Student: The target is a bacterial MoaD/ThiS family protein, with the sequence: MDVDVTLYPPLRHNRFSRATVSLKEPATIDTLLEHLVINQHEVGSVYVNGEYGVFSQSLANGDRVTLLPLIGGG

The starting antibody Fv, numbered sequentially along its heavy (H:) and light (L:) chains, is: VH: EVQLVESGGGLVQPGGSLRLSCAASGFTIGEKSMSWVRQAPGKGLEWVSLITRSGGTTYYADSVKGRFTISRDNSKNTLYLQMNSLRAEDTAVYYCARKGPTDSLGALAVWGQGTLVTVSS VL: DIQMTQSPSSLSASVGDRVTITCQASQDIYDLLNWYQQKPGKAPKLLIYDADKLQTGVPSRFSGSGSGTDFTFTISSLQPEDIATYYCQQVFTIPRTFGQGTKVEIK

Here is the predicted structure of the unmutated complex.
């Protein structure tokens, strides 16, 4: 499957801001993080198709995923 | 046409309970995240609660956590806010709102007209 | 929690004037800021989302800019129907905090 991924700083450092990522089915947000070599503890929030999501959420072909960093002091 | 209509507001004594309803039309409740936002008379907007599309996870402002419960009933296409242990500072117009546009992360594009809750002796 | 501070709290301007409202976040919220208009007795209306994106059906005289902590909302030519209170809101995290509002009047 292919998913469109947007990364916010600092998650985009030495990666990308926005790209299409190919994953083997079945895939979740956790699968995507492993593929991108992003530790789950670096991620403050996940959105799939503009809706707030969770790391165990299943992905489908054409999904739009946005990853936000942890809030400082929060 | 997408519409939201709140009801259930009124006068209640401190410590009392009230359930607000938000009837949705033009979309299926549960397809989009939804929020409650309140506005005390003459004051600004305050975010109160959010229910997500996925799994129905709920979030609350610290000022209402443990006292208010957001929920939905798919068979009635209706969002609820159960308000318990009400305080004078909960006096406000309560709006329900739906997330949109699709490419936003949390913008509220559809709003109801609001329902007034007055907490007074 | 992220505090949102709007300036000014109120303003008066003439029809046709350029009006500018600012919003400052207590920490970096990237571009995750929305602007709402609220007329007396009415529900808020979304005008701008993600700092600079115009909501469908909103007149082009409304615009937004900024990122990080400092954001600007502009009405390029004030119209009589623009009398309202304007709110910014951050959506980077929960709670989804609003600014205190800016009341715009015609002098």

Tutor: All the structures and binding effects we discuss are computed predictions, not measurements.

Student: Does the variant with H:R53D and L:V91Y enhance binding to the target?

Tutor: No, it is predicted to reduce binding sharply. H:Arg53 in CDR-H2 rests against target Glu51, and L:Val91 in CDR-L3 grazes target Tyr47 (residues without a prefix are always the target's). The variant has no reliable docking position. Aspartate may repel Glu51, or tyrosine may crowd Tyr47, but the effects cannot be separated.

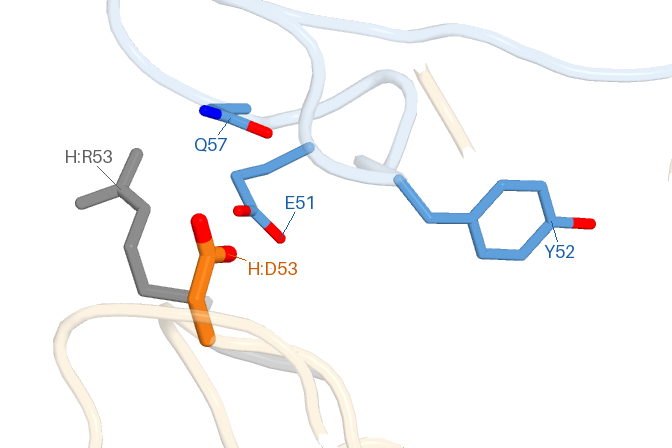
H:R53D laid onto the earlier design's pose near Glu51, Tyr52 and Gln57, with the old side chain gray, the new one orange and target residues blue. Each close-up shows one of several predicted models, with close polar atoms joined by dashes; the text counts only contacts that most of the models share.

Student: Does H:L105W outperform the running best, still the starting design?

Tutor: No, it is predicted to underperform by a wide margin. H:Leu105 in CDR-H3 lies against Tyr47 and Thr66, both on target strands. With tryptophan, no dependable complex emerges, which suggests that its large, rigid ring does not fit there.

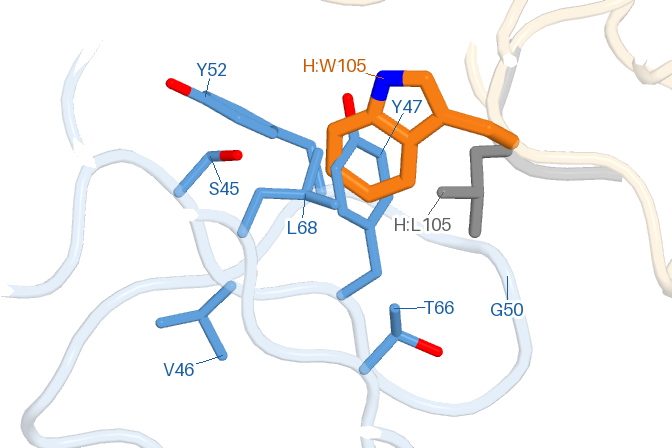
H:L105W laid onto the earlier design's pose, with Tyr47, Thr66 and Leu68.

Student: Is H:S54V deleterious to binding?

Tutor: No, it is predicted to be advantageous. H:Ser54 in CDR-H2 has no steady contact with the target, whereas valine settles against Gln57. Its branched, nonpolar side chain probably covers surface that serine leaves open. H:S54V is carried into the running best.

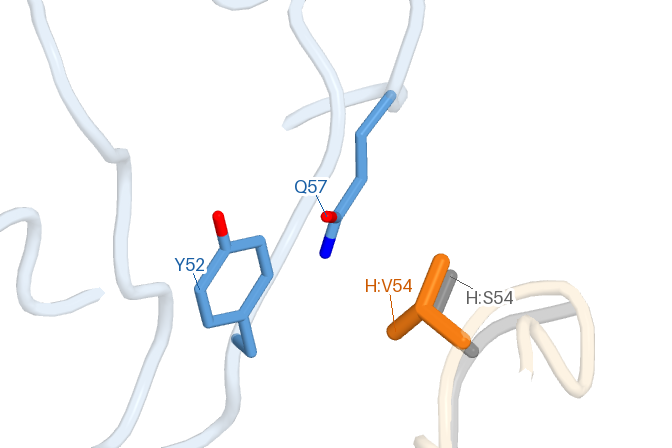
H:S54V with Tyr52 and Gln57.

Student: Is the variant with L:Y30M and L:F92L predicted to bind more strongly?

Tutor: No, it appears to bind far more weakly. L:Tyr30 in CDR-L1 lies against Tyr8, Pro9 and Pro69 and hydrogen-bonds to the Pro9 backbone; methionine retains only the packing with Tyr8 and Pro69. L:Phe92 in CDR-L3 spans Leu68, Pro69 and Ile71, while leucine reaches only Ile71. L:Leu32 also loses Tyr8. Broad aromatic rings seem to suit this proline-rich, largely nonpolar patch, though each substitution's share is unknown.

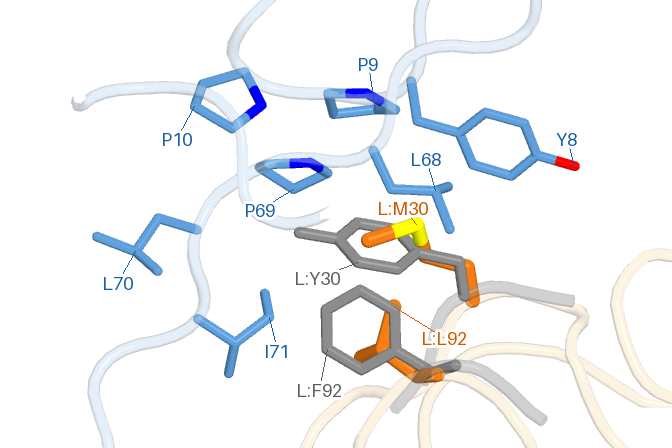
L:Y30M and L:F92L with Tyr8, Pro9, Leu68, Pro69 and Ile71.

Student: Do H:L105Y, L:Y30Q and L:F92L together enhance binding?

Tutor: No, predicted binding falls steeply. In the running best, H:Leu105 touches Leu68 as well as Tyr47 and Thr66. This variant puts a ring there while removing the light-chain rings that cover Pro9, Pro69 and Ile71. It cannot be placed on the target with confidence, and any of the changes could be responsible.

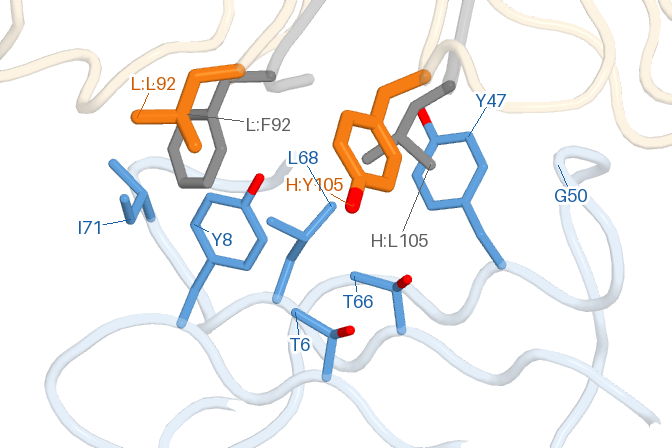
H:L105Y and L:F92L with Tyr47, Thr66, Leu68 and Ile71.

Student: Does the variant with H:Y59R and L:L32S outperform the running best?

Tutor: No, it is expected to do much worse. H:Tyr59 in CDR-H2 only brushes Tyr52, while L:Leu32 in CDR-L1 nestles against Tyr8 and Leu68. The variant's binding arrangement is uncertain. Small, polar serine plausibly leaves a hydrophobic gap, although the arginine may contribute too.

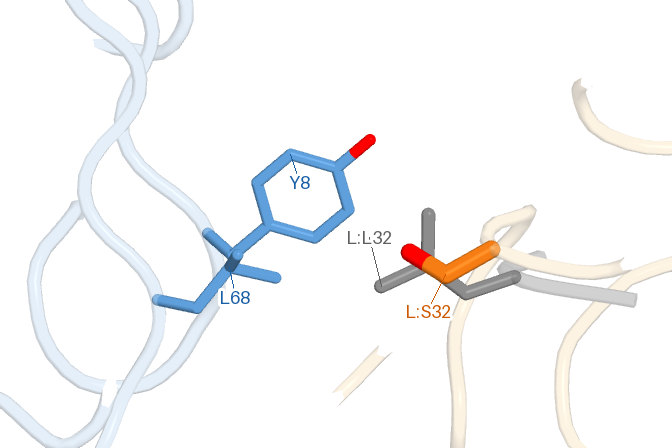
L:L32S with Tyr8 and Leu68.

Student: Is combining L:Y30M, L:V91L and L:I94W deleterious?

Tutor: Yes, strongly so in the prediction. L:Met30 lacks the tyrosine's hydrogen bond to Pro9 and its contact with Pro69. In CDR-L3, L:Leu91 grazes Leu68 instead of Tyr47, and L:Trp94 keeps isoleucine's contact with Tyr52 while adding a hydrogen bond to Ser45.

The antibody also moves on the target. It gains hydrogen bonds from L:Arg96 to Ser45 and from the H:Leu105 backbone to Tyr47, and H:Leu50 meets Tyr52. But the H:Thr102 backbone loses its bond to Arg64, L:Asp31 loses its bond to Tyr8, and H:Leu105 leaves Leu68. The new contacts apparently fail to repay the old ones.

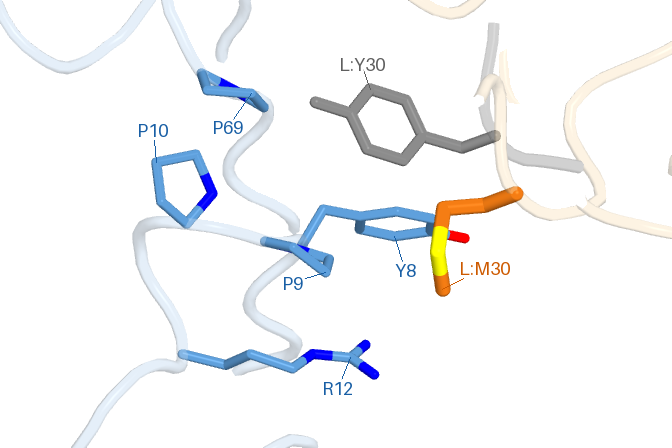
L:Y30M with Tyr8, Pro9 and Pro69.

Student: Is H:R53E predicted to bind more strongly?

Tutor: No, it appears to bind more weakly. Like arginine, glutamate lies against Glu51, but now negative charges sit close together. H:Leu105 also loses Leu68. Repulsion is the likely cause, which fits the earlier variant with aspartate here.

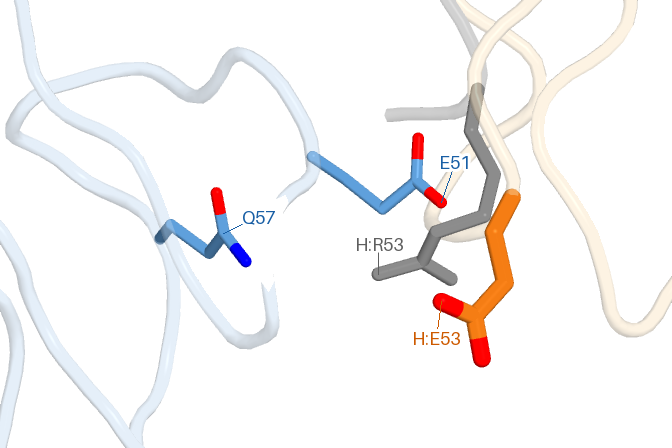
H:R53E with Glu51 and Gln57.

Student: Do L:L32F and L:F92Y enhance binding?

Tutor: No, they are predicted to reduce it greatly. L:Leu32 and L:Phe92 both touch Leu68, and enlarging them together leaves no trustworthy model of the complex. Phenylalanine may crowd Tyr8 and Leu68, or tyrosine's hydroxyl may be unwelcome near Pro69 and Ile71.

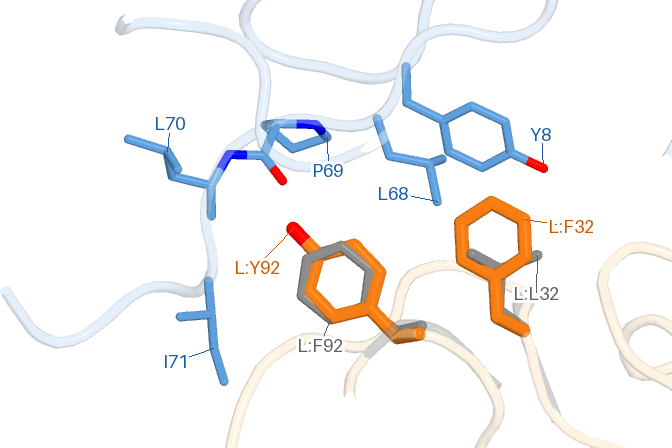
L:F92Y and L:L32F laid onto the earlier design's pose, with Tyr8, Leu68, Pro69 and Ile71.

Student: Does the variant with H:T52I and H:L105R outperform the running best?

Tutor: No, they are predicted to perform about alike. In CDR-H2, H:Ile52 keeps threonine's contact with Tyr52 and adds Gly53. H:Arg105 stays against Tyr47 and gives up Thr66 and Leu68, but hydrogen-bonds to Tyr8. Elsewhere, H:Lys99 loses its bond to the Gly50 backbone, while packing appears between H:Lys99 and Glu51, L:Asp31 and Tyr8, and L:Leu32 and Tyr47.

Gains and losses seem to cancel, and the running best stands. Arginine is large but flexible, so shape may explain tryptophan's trouble at this position better than size alone.

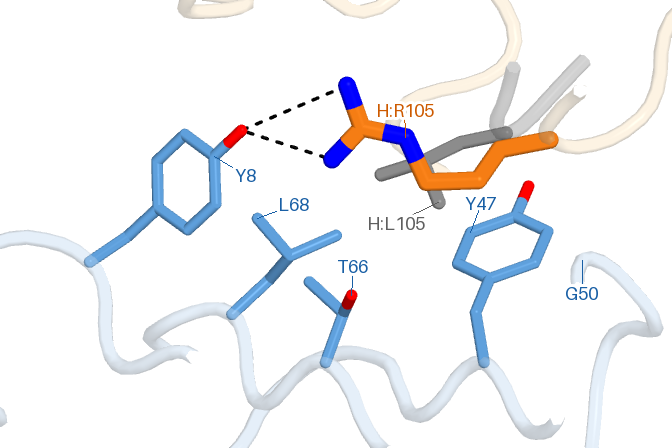
H:L105R with Tyr8, Tyr47, Thr66 and Leu68.

Student: Is H:V54T deleterious?

Tutor: Yes, it is predicted to weaken binding. Threonine resembles valine in shape, with a hydroxyl replacing a methyl group, yet it makes only glancing contact with Gln57. H:Leu105 loses Leu68 as well. Since serine also fares worse than valine, nonpolar character seems to matter here.

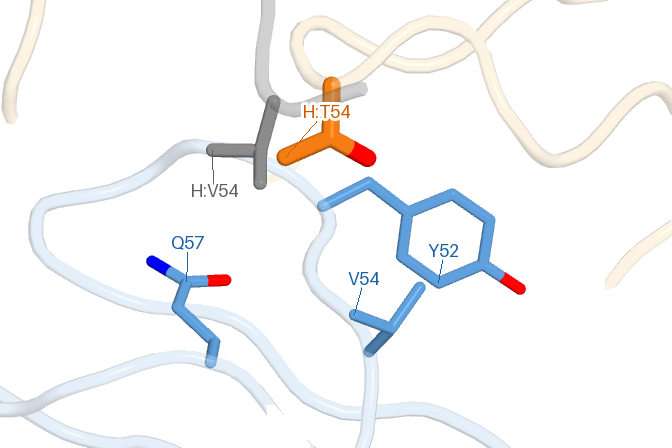
H:V54T with target Tyr52, Val54 and Gln57.

Student: Is the variant with H:K99S and L:Y30R predicted to bind more strongly?

Tutor: No, it appears to bind much more weakly. H:Lys99 in CDR-H3 touches Gly50 and hydrogen-bonds to its backbone, a reach that serine probably cannot match. Arginine, meanwhile, replaces the ring lying against Tyr8, Pro9 and Pro69. No convincing docked structure results, so which loss matters more is unclear.

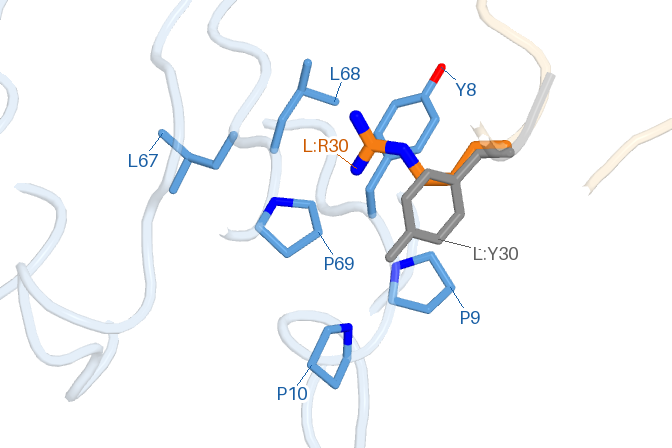
L:Y30R laid onto the earlier design's pose, with Tyr8, Pro9 and Pro69.

Student: Do H:S33G, H:T57R and L:I29V enhance binding?

Tutor: Yes, they are predicted to enhance it. In CDR-H1, H:Gly33 gives up serine's side-chain hydrogen bond to Glu51 but keeps the backbone one. H:Thr57 in CDR-H2 has no steady target contact, whereas the longer arginine reaches target Val54. Neither isoleucine nor valine at L:29, in CDR-L1, engages the target steadily. The arginine's reach is a plausible benefit, but no variant isolates it. All three join the running best.

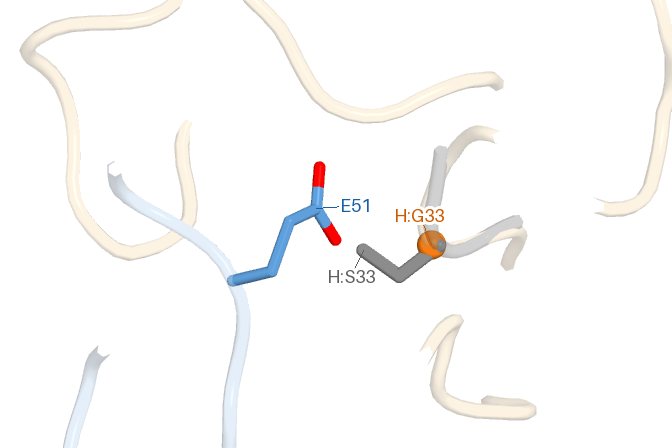
H:S33G with Glu51.

Student: Does the variant with H:R53K and L:I94P outperform the running best?

Tutor: Yes, it is predicted to outperform it, and both substitutions are carried forward. H:Lys53 rests against Glu51 as arginine does, preserving the positive charge. L:Pro94, like isoleucine in the running best, only skims Tyr52. Proline might stiffen CDR-L3, but the contacts do not explain the gain.

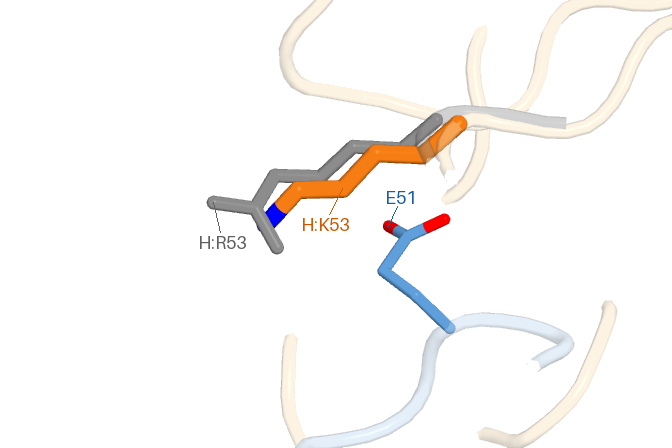
H:R53K with Glu51.

Student: Is H:G30D deleterious?

Tutor: No, it is predicted to be about neutral. Neither glycine nor aspartate at this CDR-H1 position has a lasting contact with the target, so the new charge probably has little to act on. It is not kept.

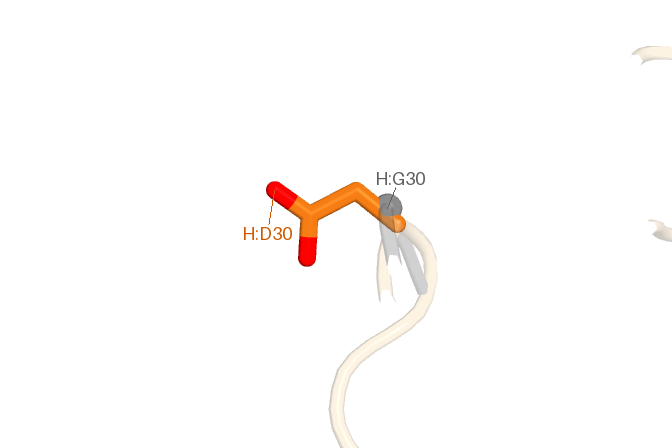
H:G30D, with no target residue close enough to be drawn.

Student: Is the variant with H:R57Y and L:F92L predicted to bind more strongly?

Tutor: No, it appears to bind more weakly. In the running best, H:Arg57 hydrogen-bonds to the backbone of Tyr52 and Gly53 besides touching target Val54. Tyrosine keeps only the Val54 contact. L:Leu92 holds Leu68 and Ile71 but misses Pro69, while L:Ile2 and L:Gln27 lose Ile71 and L:Leu32 loses Tyr8. Both substitutions give up contacts, so either could be costly.

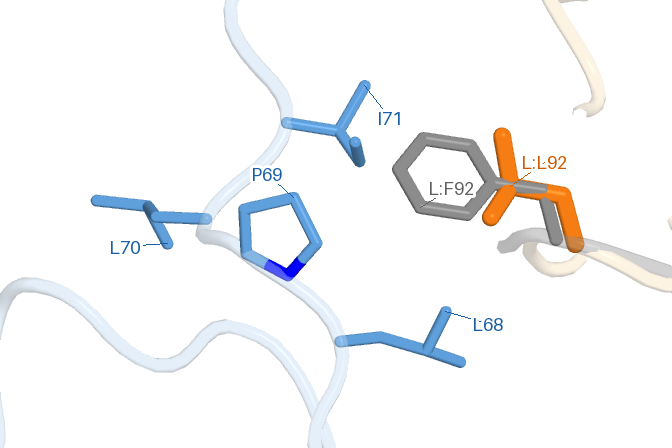
L:F92L with Leu68, Pro69 and Ile71.

Student: Do H:G30D and L:T93V enhance binding?

Tutor: No, predicted binding is essentially unaltered. H:Asp30 again finds no steady partner. In CDR-L3, L:Val93 lies against Ile71 just as threonine does, suggesting that their shared shape matters more than the hydroxyl. Neither is kept.

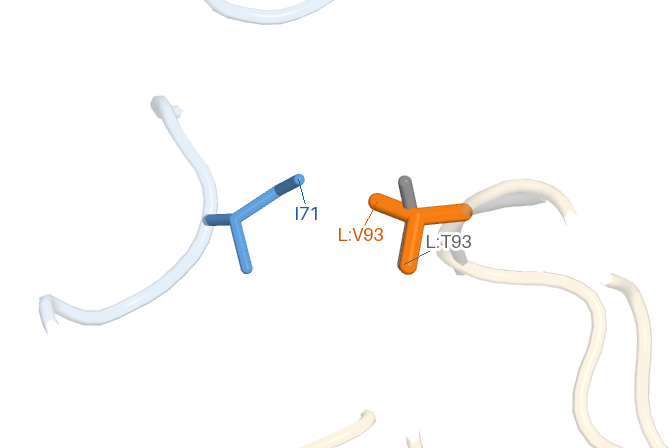
L:T93V with Ile71.

Student: Which design is best overall?

Tutor: The one carrying H:S33G, H:R53K, H:S54V, H:T57R, L:I29V and L:I94P. It is predicted to bind far better than the start, with a confidently modelled interface. Its sequence is: VH: EVQLVESGGGLVQPGGSLRLSCAASGFTIGEKGMSWVRQAPGKGLEWVSLITKVGGRTYYADSVKGRFTISRDNSKNTLYLQMNSLRAEDTAVYYCARKGPTDSLGALAVWGQGTLVTVSS VL: DIQMTQSPSSLSASVGDRVTITCQASQDVYDLLNWYQQKPGKAPKLLIYDADKLQTGVPSRFSGSGSGTDFTFTISSLQPEDIATYYCQQVFTPPRTFGQGTKVEIK

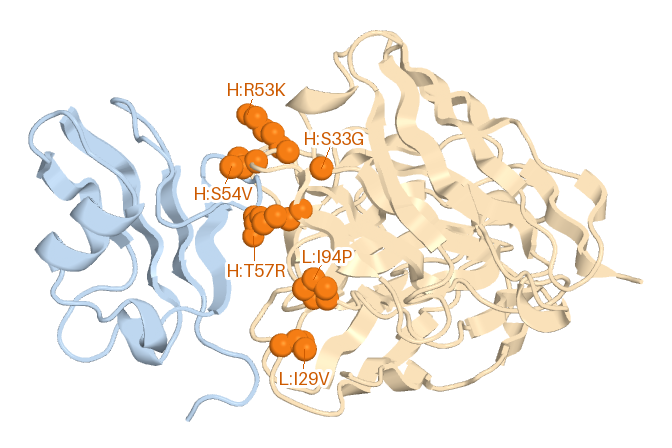
The whole final complex, with the target pale blue, the binder pale orange and side chains that differ from the start as orange spheres.

Student: What does this target want from a binder?

Tutor: Over Tyr8, Pro9, Leu68, Pro69 and Ile71, the predictions favor aromatic L:Tyr30 and L:Phe92 with aliphatic L:Leu32. Every variant replacing any of these does worse, though always with other substitutions present. Threonine or valine at L:93 serves against Ile71.

On the strands, they favor H:Leu105 against Tyr47, Thr66 and Leu68, with arginine tolerated alongside H:T52I. The best design also retains hydrogen bonds from L:Asp31 to Tyr8, L:Arg96 to Tyr47 and the H:Thr102 backbone to Arg64.

Along the loop from Gly50 to Gln57, they favor a positive side chain at H:53 beside Glu51 and nonpolar valine at H:54 against Gln57. Long hydrogen-bond donors, H:Arg57 and H:Lys99, appear well suited to the target backbone there, while H:33 can hold Glu51 through its own backbone.

The predictions argue against acidic residues at H:53, small polar ones at H:54, bulky rings at H:105, and combinations that strip or crowd the light chain's hydrophobic contacts.